Nanobody variants against an ArsR family transcriptional regulator

The target is an ArsR family transcriptional regulator from Actinomycetes, or possibly one domain of it: MPDVDVFTALANPTRREVLRLLREDGPHPVNRLAGRFDMRRPSFSEHLRLLKDAGLVTERRDGRERVYSLRAEPLHELAGWLAPYESFWSARLGDLAALLEAEDD

The starting binder is a nanobody: EVQLLESGGGEVQPGGSLRLSCAASGFISSDSYSHWYRQAPGKQREWVSTIYSYGFTFYASSVKGRFTISRDNAKNTLYLQMSSLRAEDTAVYYCAKEEYNRRTNTSTVYWGQGTLVTVKP

Predicted structure:
Amino acid sequence: MPDVDVFTALANPTRREVLRLLREDGPHPVNRLAGRFDMRRPSFSEHLRLLKDAGLVTERRDGRERVYSLRAEPLHELAGWLAPYESFWSARLGDLAALLEAEDD
Amino acid sequence: EVQLLESGGGEVQPGGSLRLSCAASGFISSDSYSHWYRQAPGKQREWVSTIYSYGFTFYASSVKGRFTISRDNAKNTLYLQMSSLRAEDTAVYYCAKEEYNRRTNTSTVYWGQGTLVTVKP
Repeated sequence: MPDVDVFTALANPTRREVLRLLREDGPHPVNRLAGRFDMRRPSFSEHLRLLKDAGLVTERRDGRERVYSLRAEPLHELAGWLAPYESFWSARLGDLAALLEAEDD
Repeated sequence: EVQLLESGGGEVQPGGSLRLSCAASGFISSDSYSHWYRQAPGKQREWVSTIYSYGFTFYASSVKGRFTISRDNAKNTLYLQMSSLRAEDTAVYYCAKEEYNRRTNTSTVYWGQGTLVTVKP
């Protein structure tokens, strides 16, 4: 059970960028991850805590290092929230495809 | 006890393909993550790809579009299909299984022993 709501955890651009880095570059020791951001370590650690409490990252120990990995499963809640809007965008893409096919005639 | 054994490594020409397998023995929960890592000589171990419990897959930028991670839960086996191989893909490839603890939001990782892939110039 996540202690922090996924929408709350994602509301901050720094936290979204942390998730992007973990998705693109994989698991990171905390020191390397923190080095990608221009902020004091306690402020960065609070962002990681919020992400961890939301279940969006997981922590493991690797010797003396703490390593963070992306955990994407809670994003199903966000996807569910967005699903009604997906049909709006899909209809727009279908309209564009039909226009392109008509122009080729 | 969870044990992981990689196989399928070998020598291949540039542009070639290989499929790596990682057989797991012991109980593996469906709520675990699976990874491929690699380590080239003289380099640190680097992440290659992850498949998550709901089937989401992610790839390092260096392999995206060339490598495909997949799994067969019935056989307890993880795969890495590698194509368009390059000299820089030469490395020992490791599978890893990450088991998530929902109470603490922490995880434990189990590692295989590795399989060597050599892309000859």

The site spans the target's strand residues Thr58 to Arg60, Ser69 and Leu70, with neighbouring helix and loop patches around Arg23, Lys52 and Arg71 to Glu73. Every mutation is in the nanobody, numbered sequentially rather than by an antibody scheme, and each variant is built on and compared with the template, the best design so far. All structures and outcomes are a prediction model's estimates, and none is measured.

1. What do Tyr52Lys and Tyr59Lys do in CDR2? They make binding far less likely, by the model. In the template, Tyr52 rests against target Leu70 and Arg71 and hydrogen-bonds to the Leu70 backbone, while Tyr59 only grazes the target. The variant cannot be placed reliably, perhaps because Lys52 brings a positive charge beside Arg71.

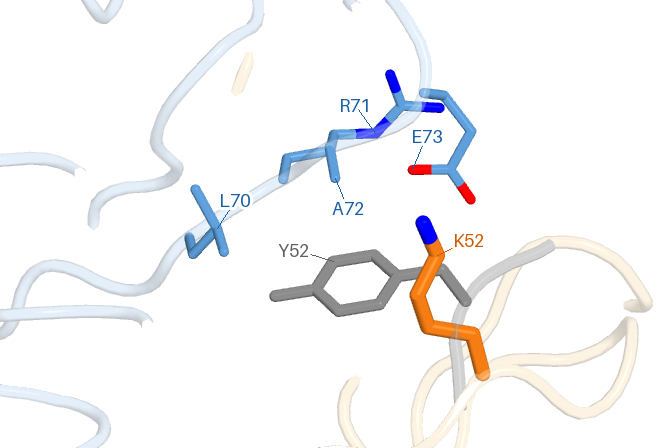
Tyr52Lys, with the old side chain gray, the new one orange, and target Leu70, Arg71, Ala72 and Glu73 blue. Each close-up shows one of several predicted models, with close polar atoms joined by dashes; the discussion ignores those that don't recur across predictions.

2. How does Tyr52Lys fare alongside Phe58Val, also in CDR2? This variant too is predicted to be much less likely to bind, and its position is uncertain. Besides replacing Tyr52, it removes the Phe58 ring that lies against target Arg23 and Leu70. The shared lysine is a suspect, though neither variant isolates it.

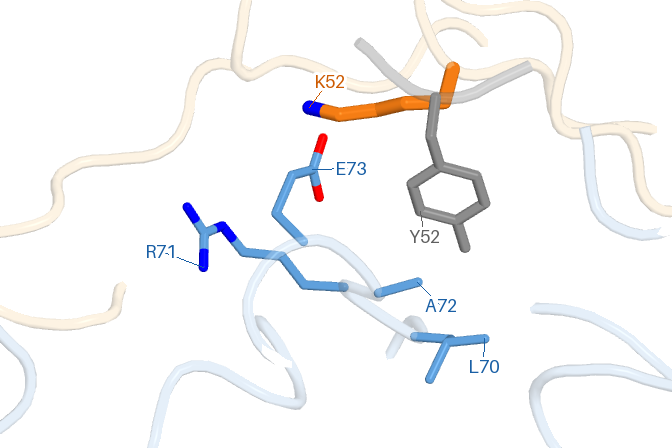
Tyr52Lys beside target Leu70 to Glu73.

3. What about Glu98His and Asn105Gly in CDR3? The modelled chance of binding falls sharply, with no dependable pose. Glu98 makes little contact in this template, but Asn105 hydrogen-bonds to the backbone of target Lys52 and, through its own backbone, to target Thr58 and Glu59. A flexible glycine may loosen this pairing.

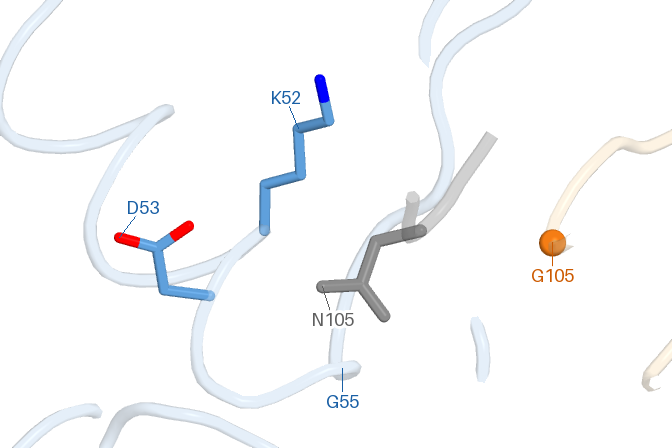
Asn105Gly laid onto the template's pose, near target Lys52, Asp53 and Gly55.

4. What follows from Asn105Lys and Thr106Asp in CDR3? The model finds this variant far more likely to bind, and it becomes the template. Lys105 lies along target Lys52 and Asp53, hydrogen-bonds to the Asp53 backbone and keeps the backbone bond to Thr58. Where Thr106 touched target Glu59, Asp106 forms a salt bridge with target Lys52, and binder Ser107 gains a hydrogen bond to Thr58. These gains plausibly outweigh the repulsion between Asp106 and Glu59.

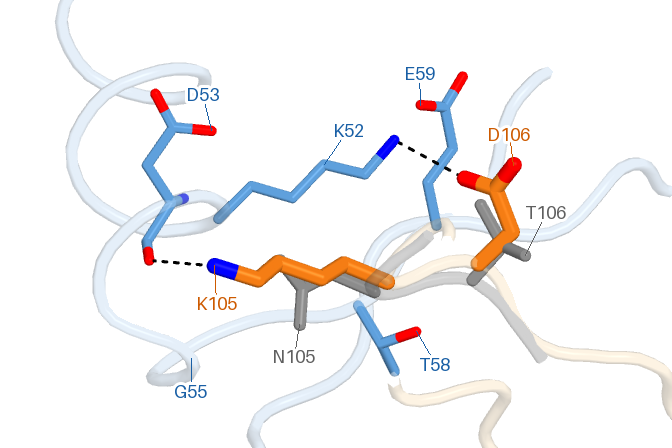
Asn105Lys and Thr106Asp with target Lys52, Asp53, Thr58 and Glu59.

5. How do Glu98Asp and Lys105Arg, which both preserve charge, compare? Binding is less likely, by the model. In the new template, Glu98 forms a salt bridge with target Arg60 and a hydrogen bond to Ser69, and the shorter aspartate keeps only the bridge. Arg105 retains the lysine's contacts and adds a salt bridge to target Asp3, so an extra charge pair does not guarantee improvement.

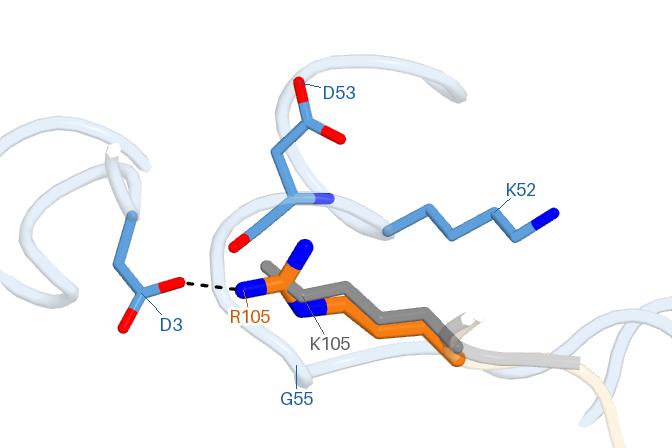
Lys105Arg near target Asp3, Lys52 and Asp53.

6. And if Lys105Arg is paired with Tyr54Asn in CDR2? Again the model rates binding less likely. Arg105 reaches target Met1 and Asp3, but Asn54 gives up the tyrosine's packing and hydrogen bond with target Glu73. Binder Phe56 also leaves target Ala72, and binder Arg102 loses a salt bridge to Glu73. Either these losses or the arginine could be responsible.

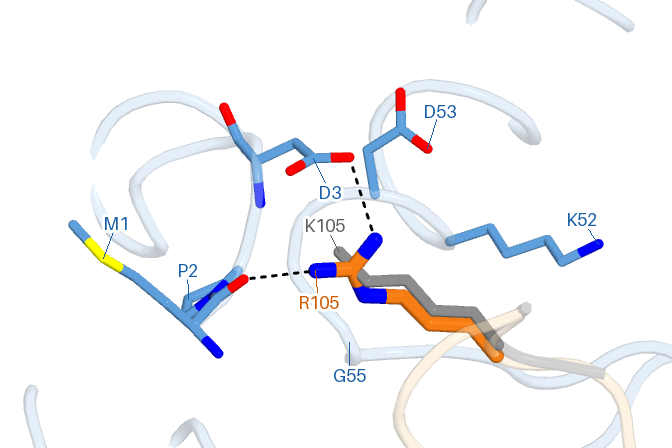
Lys105Arg with target Met1, Asp3, Lys52 and Asp53.

7. What happens with Tyr52Arg in CDR2 and Tyr100Trp in CDR3? The predicted likelihood of binding drops steeply, and no trustworthy pose emerges. Both tyrosines lean on target Arg71 in the template, with Tyr100 also against target Thr58. Arg52 may be repelled as lysine would be, and the larger tryptophan may not fit.

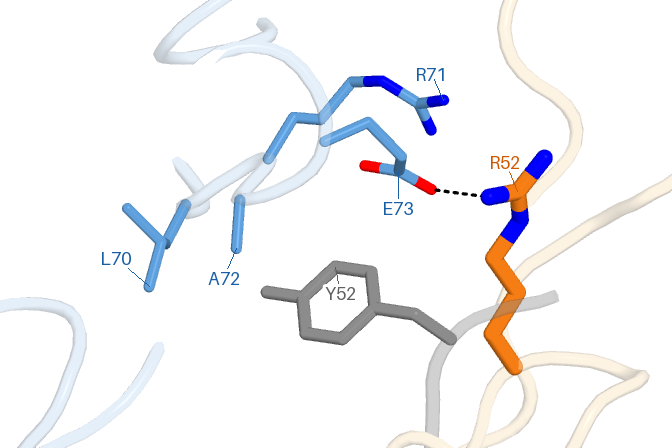
Tyr52Arg beside target Leu70 to Glu73.

8. Where do Ser107Arg and Val109Ala in CDR3 lead? They give a variant far less likely to bind, by the model, which cannot settle on a placement. Ser107 hydrogen-bonds to target Thr58 and pairs backbone to backbone with Glu59, while Val109 rests on Arg60. A long arginine could crowd that pairing, and alanine offers less surface for packing.

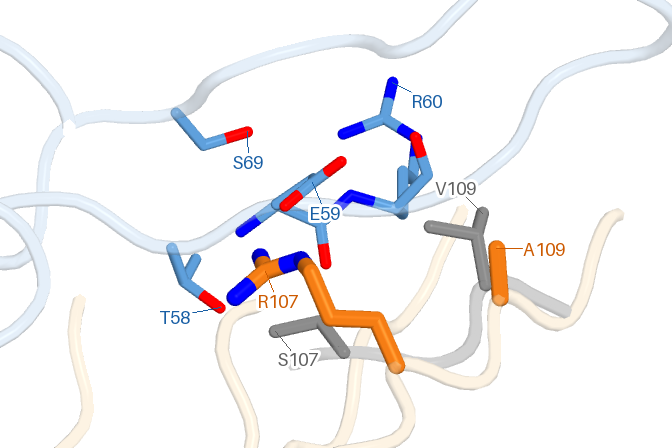
Ser107Arg and Val109Ala laid onto the template's pose, by target Thr58 to Arg60 and Ser69.

9. What is the effect of Tyr33Ser in CDR1 with Phe58Leu in CDR2? Binding becomes more likely in the model, so both are carried forward. Ser33 loses the tyrosine's hydrogen bond and packing with target Arg71, and Leu58 keeps target Arg23 but releases Leu70. Binder Tyr54 gains packing and a hydrogen bond at target Ala72 while losing a bond to Glu73, and binder Tyr52 stops packing against Leu70. These contacts, mostly losses, do not readily explain the gain.

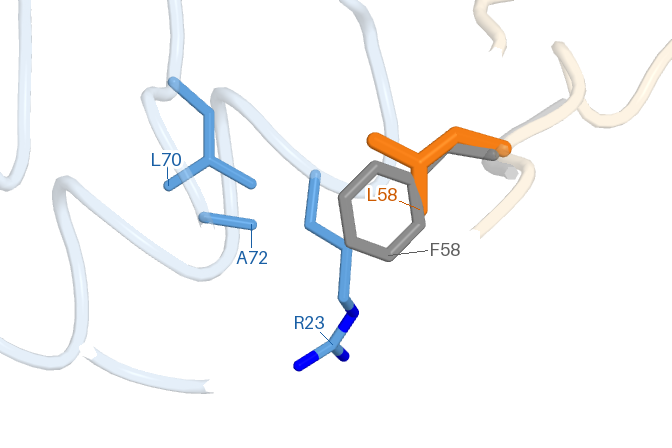
Phe58Leu with target Arg23, Leu70 and Ala72.

10. How does CDR2 respond to Tyr52Leu and Tyr54Val? The variant is computed to be more likely to bind and takes over as the template. Leu52 packs against target Leu70, replacing a hydrogen bond to its backbone and a contact with Ala72. Val54 touches only target Glu73, where tyrosine also reached Ala72 and His76 and bonded to the target backbone. Compact nonpolar side chains may fit here with less strain, though their separate contributions are unknown.

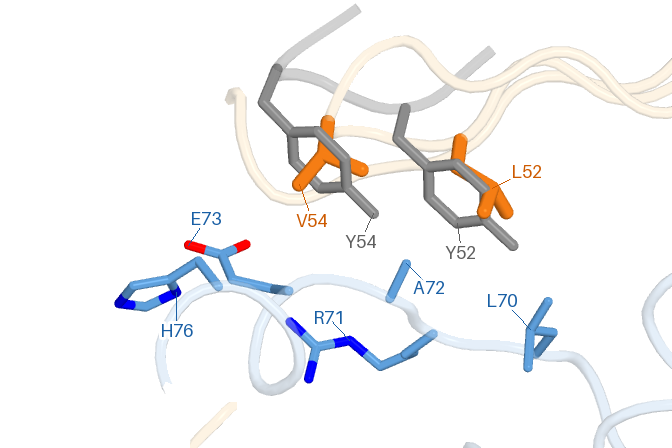
Tyr52Leu and Tyr54Val with target Leu70 to Glu73 and His76.

11. What comes of Phe56Val in CDR2 and Val109Leu in CDR3? The model sees binding as about equally likely, and the template stays. Val56 loses the ring's contact with target Ala72, while Leu109 rests on target Arg60 as valine does. Both positions seem to allow some change in size, unless opposing effects cancel.

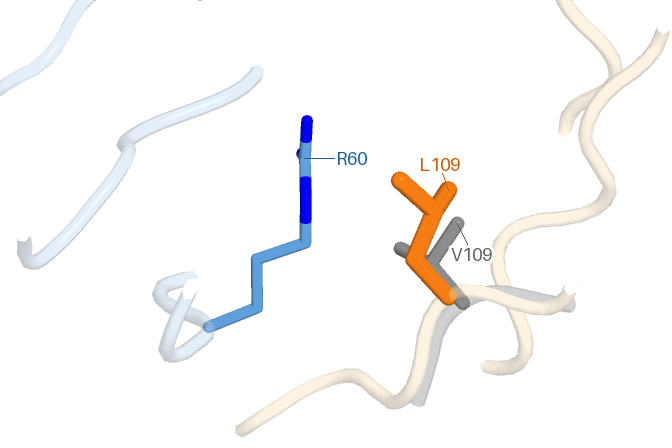
Val109Leu beside target Arg60.

12. What if CDR3 carries Tyr100Ala and Asp106Ile? It makes the nanobody far less likely to bind, by the model. Ala100 still touches target Thr58 but no longer Arg71, and Ile106 trades the salt bridge with target Lys52 for packing against Glu59. Binder Lys105 shifts its contacts toward target Gly55 and Glu59, losing Asp53, Thr58 and the Asp3 salt bridge it has in this template. Relieving the repulsion at Glu59 apparently cannot compensate.

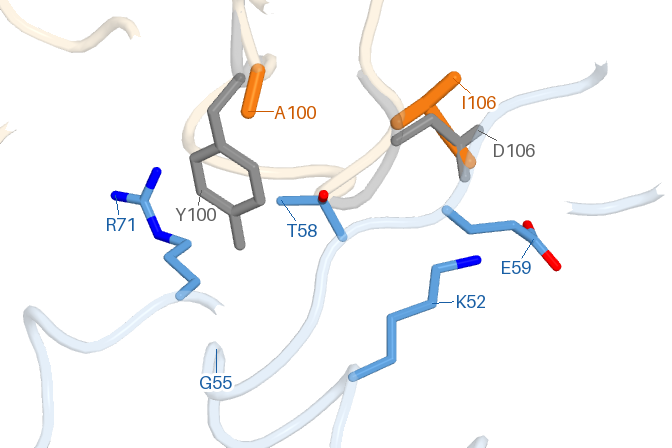
Tyr100Ala and Asp106Ile with target Lys52, Thr58, Glu59 and Arg71.

13. How do Val54His in CDR2 and Glu98Leu in CDR3 turn out? Binding is predicted to be much less likely, with no reliable arrangement of the complex. Leucine cannot reproduce Glu98's salt bridge to target Arg60 or its hydrogen bond to Ser69, a plausible cause. Histidine in place of the valine against target Glu73 may also contribute.

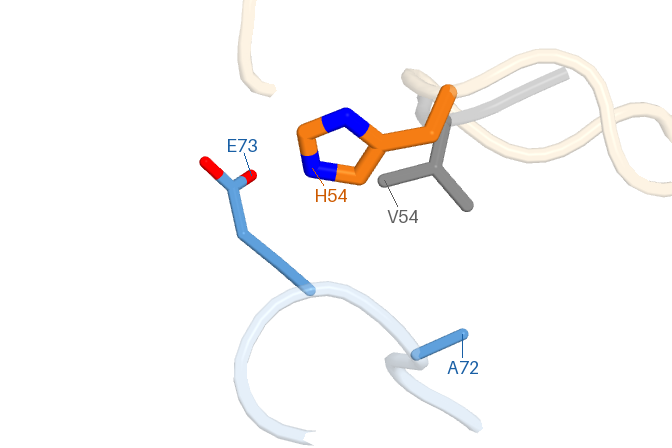
Val54His laid onto the template's pose, near target Ala72 and Glu73.

14. What do Leu58Tyr in CDR2 and Lys105Trp in CDR3 bring? They greatly lower the modelled likelihood of binding. Tyr58 meets target Arg23 just as leucine does. Trp105 lies against target Lys52, Gly55 and Arg71 but abandons Asp3 and Asp53, and binder Ser107 loses its hold on target Thr58. This suggests that the bulky, uncharged ring disturbs the loop.

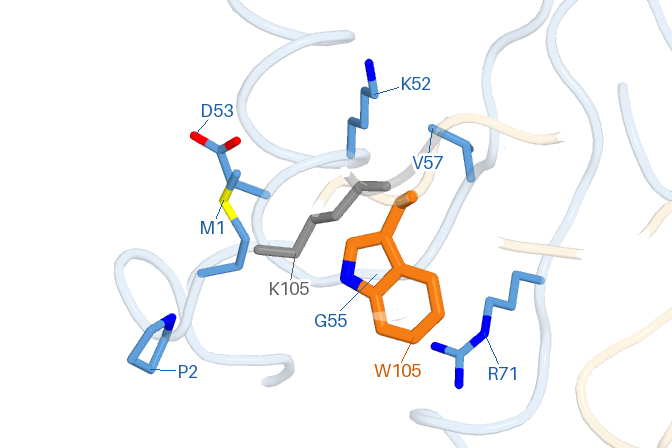
Lys105Trp among target Lys52, Asp53, Gly55 and Arg71.

15. What results when Tyr100Ala accompanies Tyr59Gly in CDR2? By the model, binding is far less likely, and the nanobody shifts position. Ala100 leaves target Thr58 and Arg71 and merely brushes Asn12, while Gly59 grazes target Trp81 instead of Glu24. Binder Val54, Phe56 and Lys105 lose their links to target Glu73, Ala72 and Asp3, respectively. With variant 12, this points to Tyr100 as an anchor, although it is never changed alone.

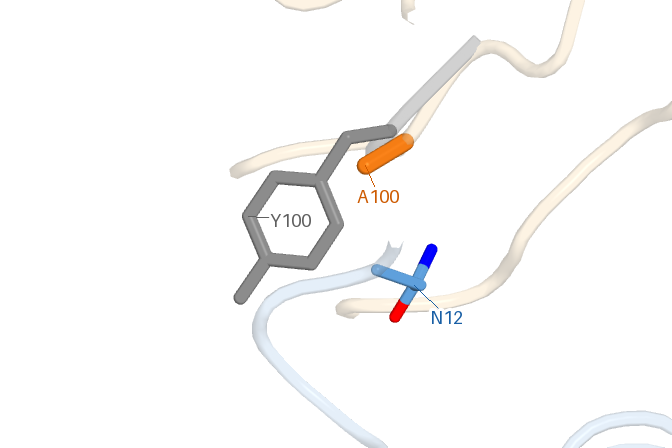
Tyr100Ala near target Asn12, with the old binder laid onto the new pose.

16. How about Ser32Ala in CDR1 with Phe56Leu in CDR2? The predicted chance of binding is essentially unchanged, so neither is kept. Position 32 has no lasting target contact before or after, and Leu56 lets go of target Ala72. As in variant 11, that contact appears dispensable.

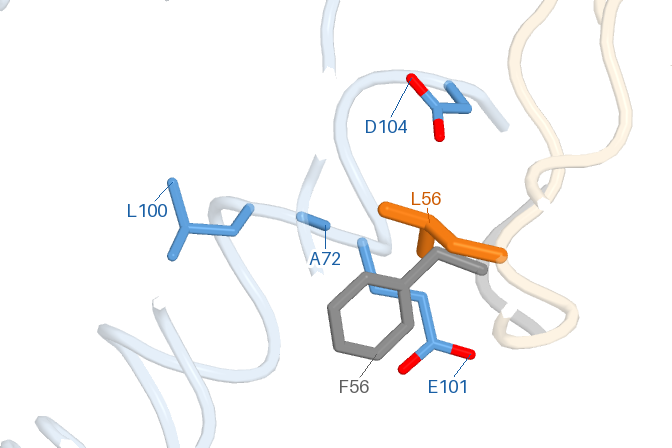
Phe56Leu with target Ala72, Leu100, Glu101 and Asp104.

The best design is variant 10, which carries Tyr33Ser, Tyr52Leu, Tyr54Val, Phe58Leu, Asn105Lys and Thr106Asp. The model is confident of its interface and rates it far more likely to bind than the start.

Its sequence is: EVQLLESGGGEVQPGGSLRLSCAASGFISSDSSSHWYRQAPGKQREWVSTILSVGFTLYASSVKGRFTISRDNAKNTLYLQMSSLRAEDTAVYYCAKEEYNRRTKDSTVYWGQGTLVTVKP

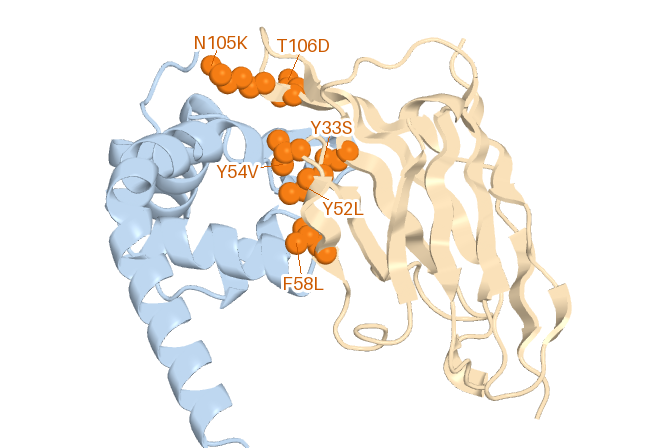
The final complex, with the target pale blue, the binder pale orange and side chains that differ from the start as orange spheres.

The predictions favor a CDR3 that pairs with the target strand at Thr58 and Glu59 and matches the surrounding charges. That means a small, polar Ser107 on the strand, Lys105 toward target Asp3 and Asp53, Asp106 toward target Lys52, and Glu98 long enough to reach both target Arg60 and Ser69. Tyr100 supplies a ring against target Thr58 and Arg71, and valine or leucine at 109 covers Arg60.

In CDR2 they favor modest nonpolar side chains, with Leu52, Val54 and Leu58 against target Leu70, Glu73 and Arg23, while position 56 seems tolerant. Framework Trp47 lies across target Glu24 to Pro27 and framework Tyr37 hydrogen-bonds to Arg60, though neither is varied. Because the mutations come in pairs, the cautions are inferences: the predictions disfavor positive charge at binder position 52, replacing Glu98 or Tyr100, glycine or bulkier residues in place of Lys105, losing the acid at 106, and a long side chain at 107.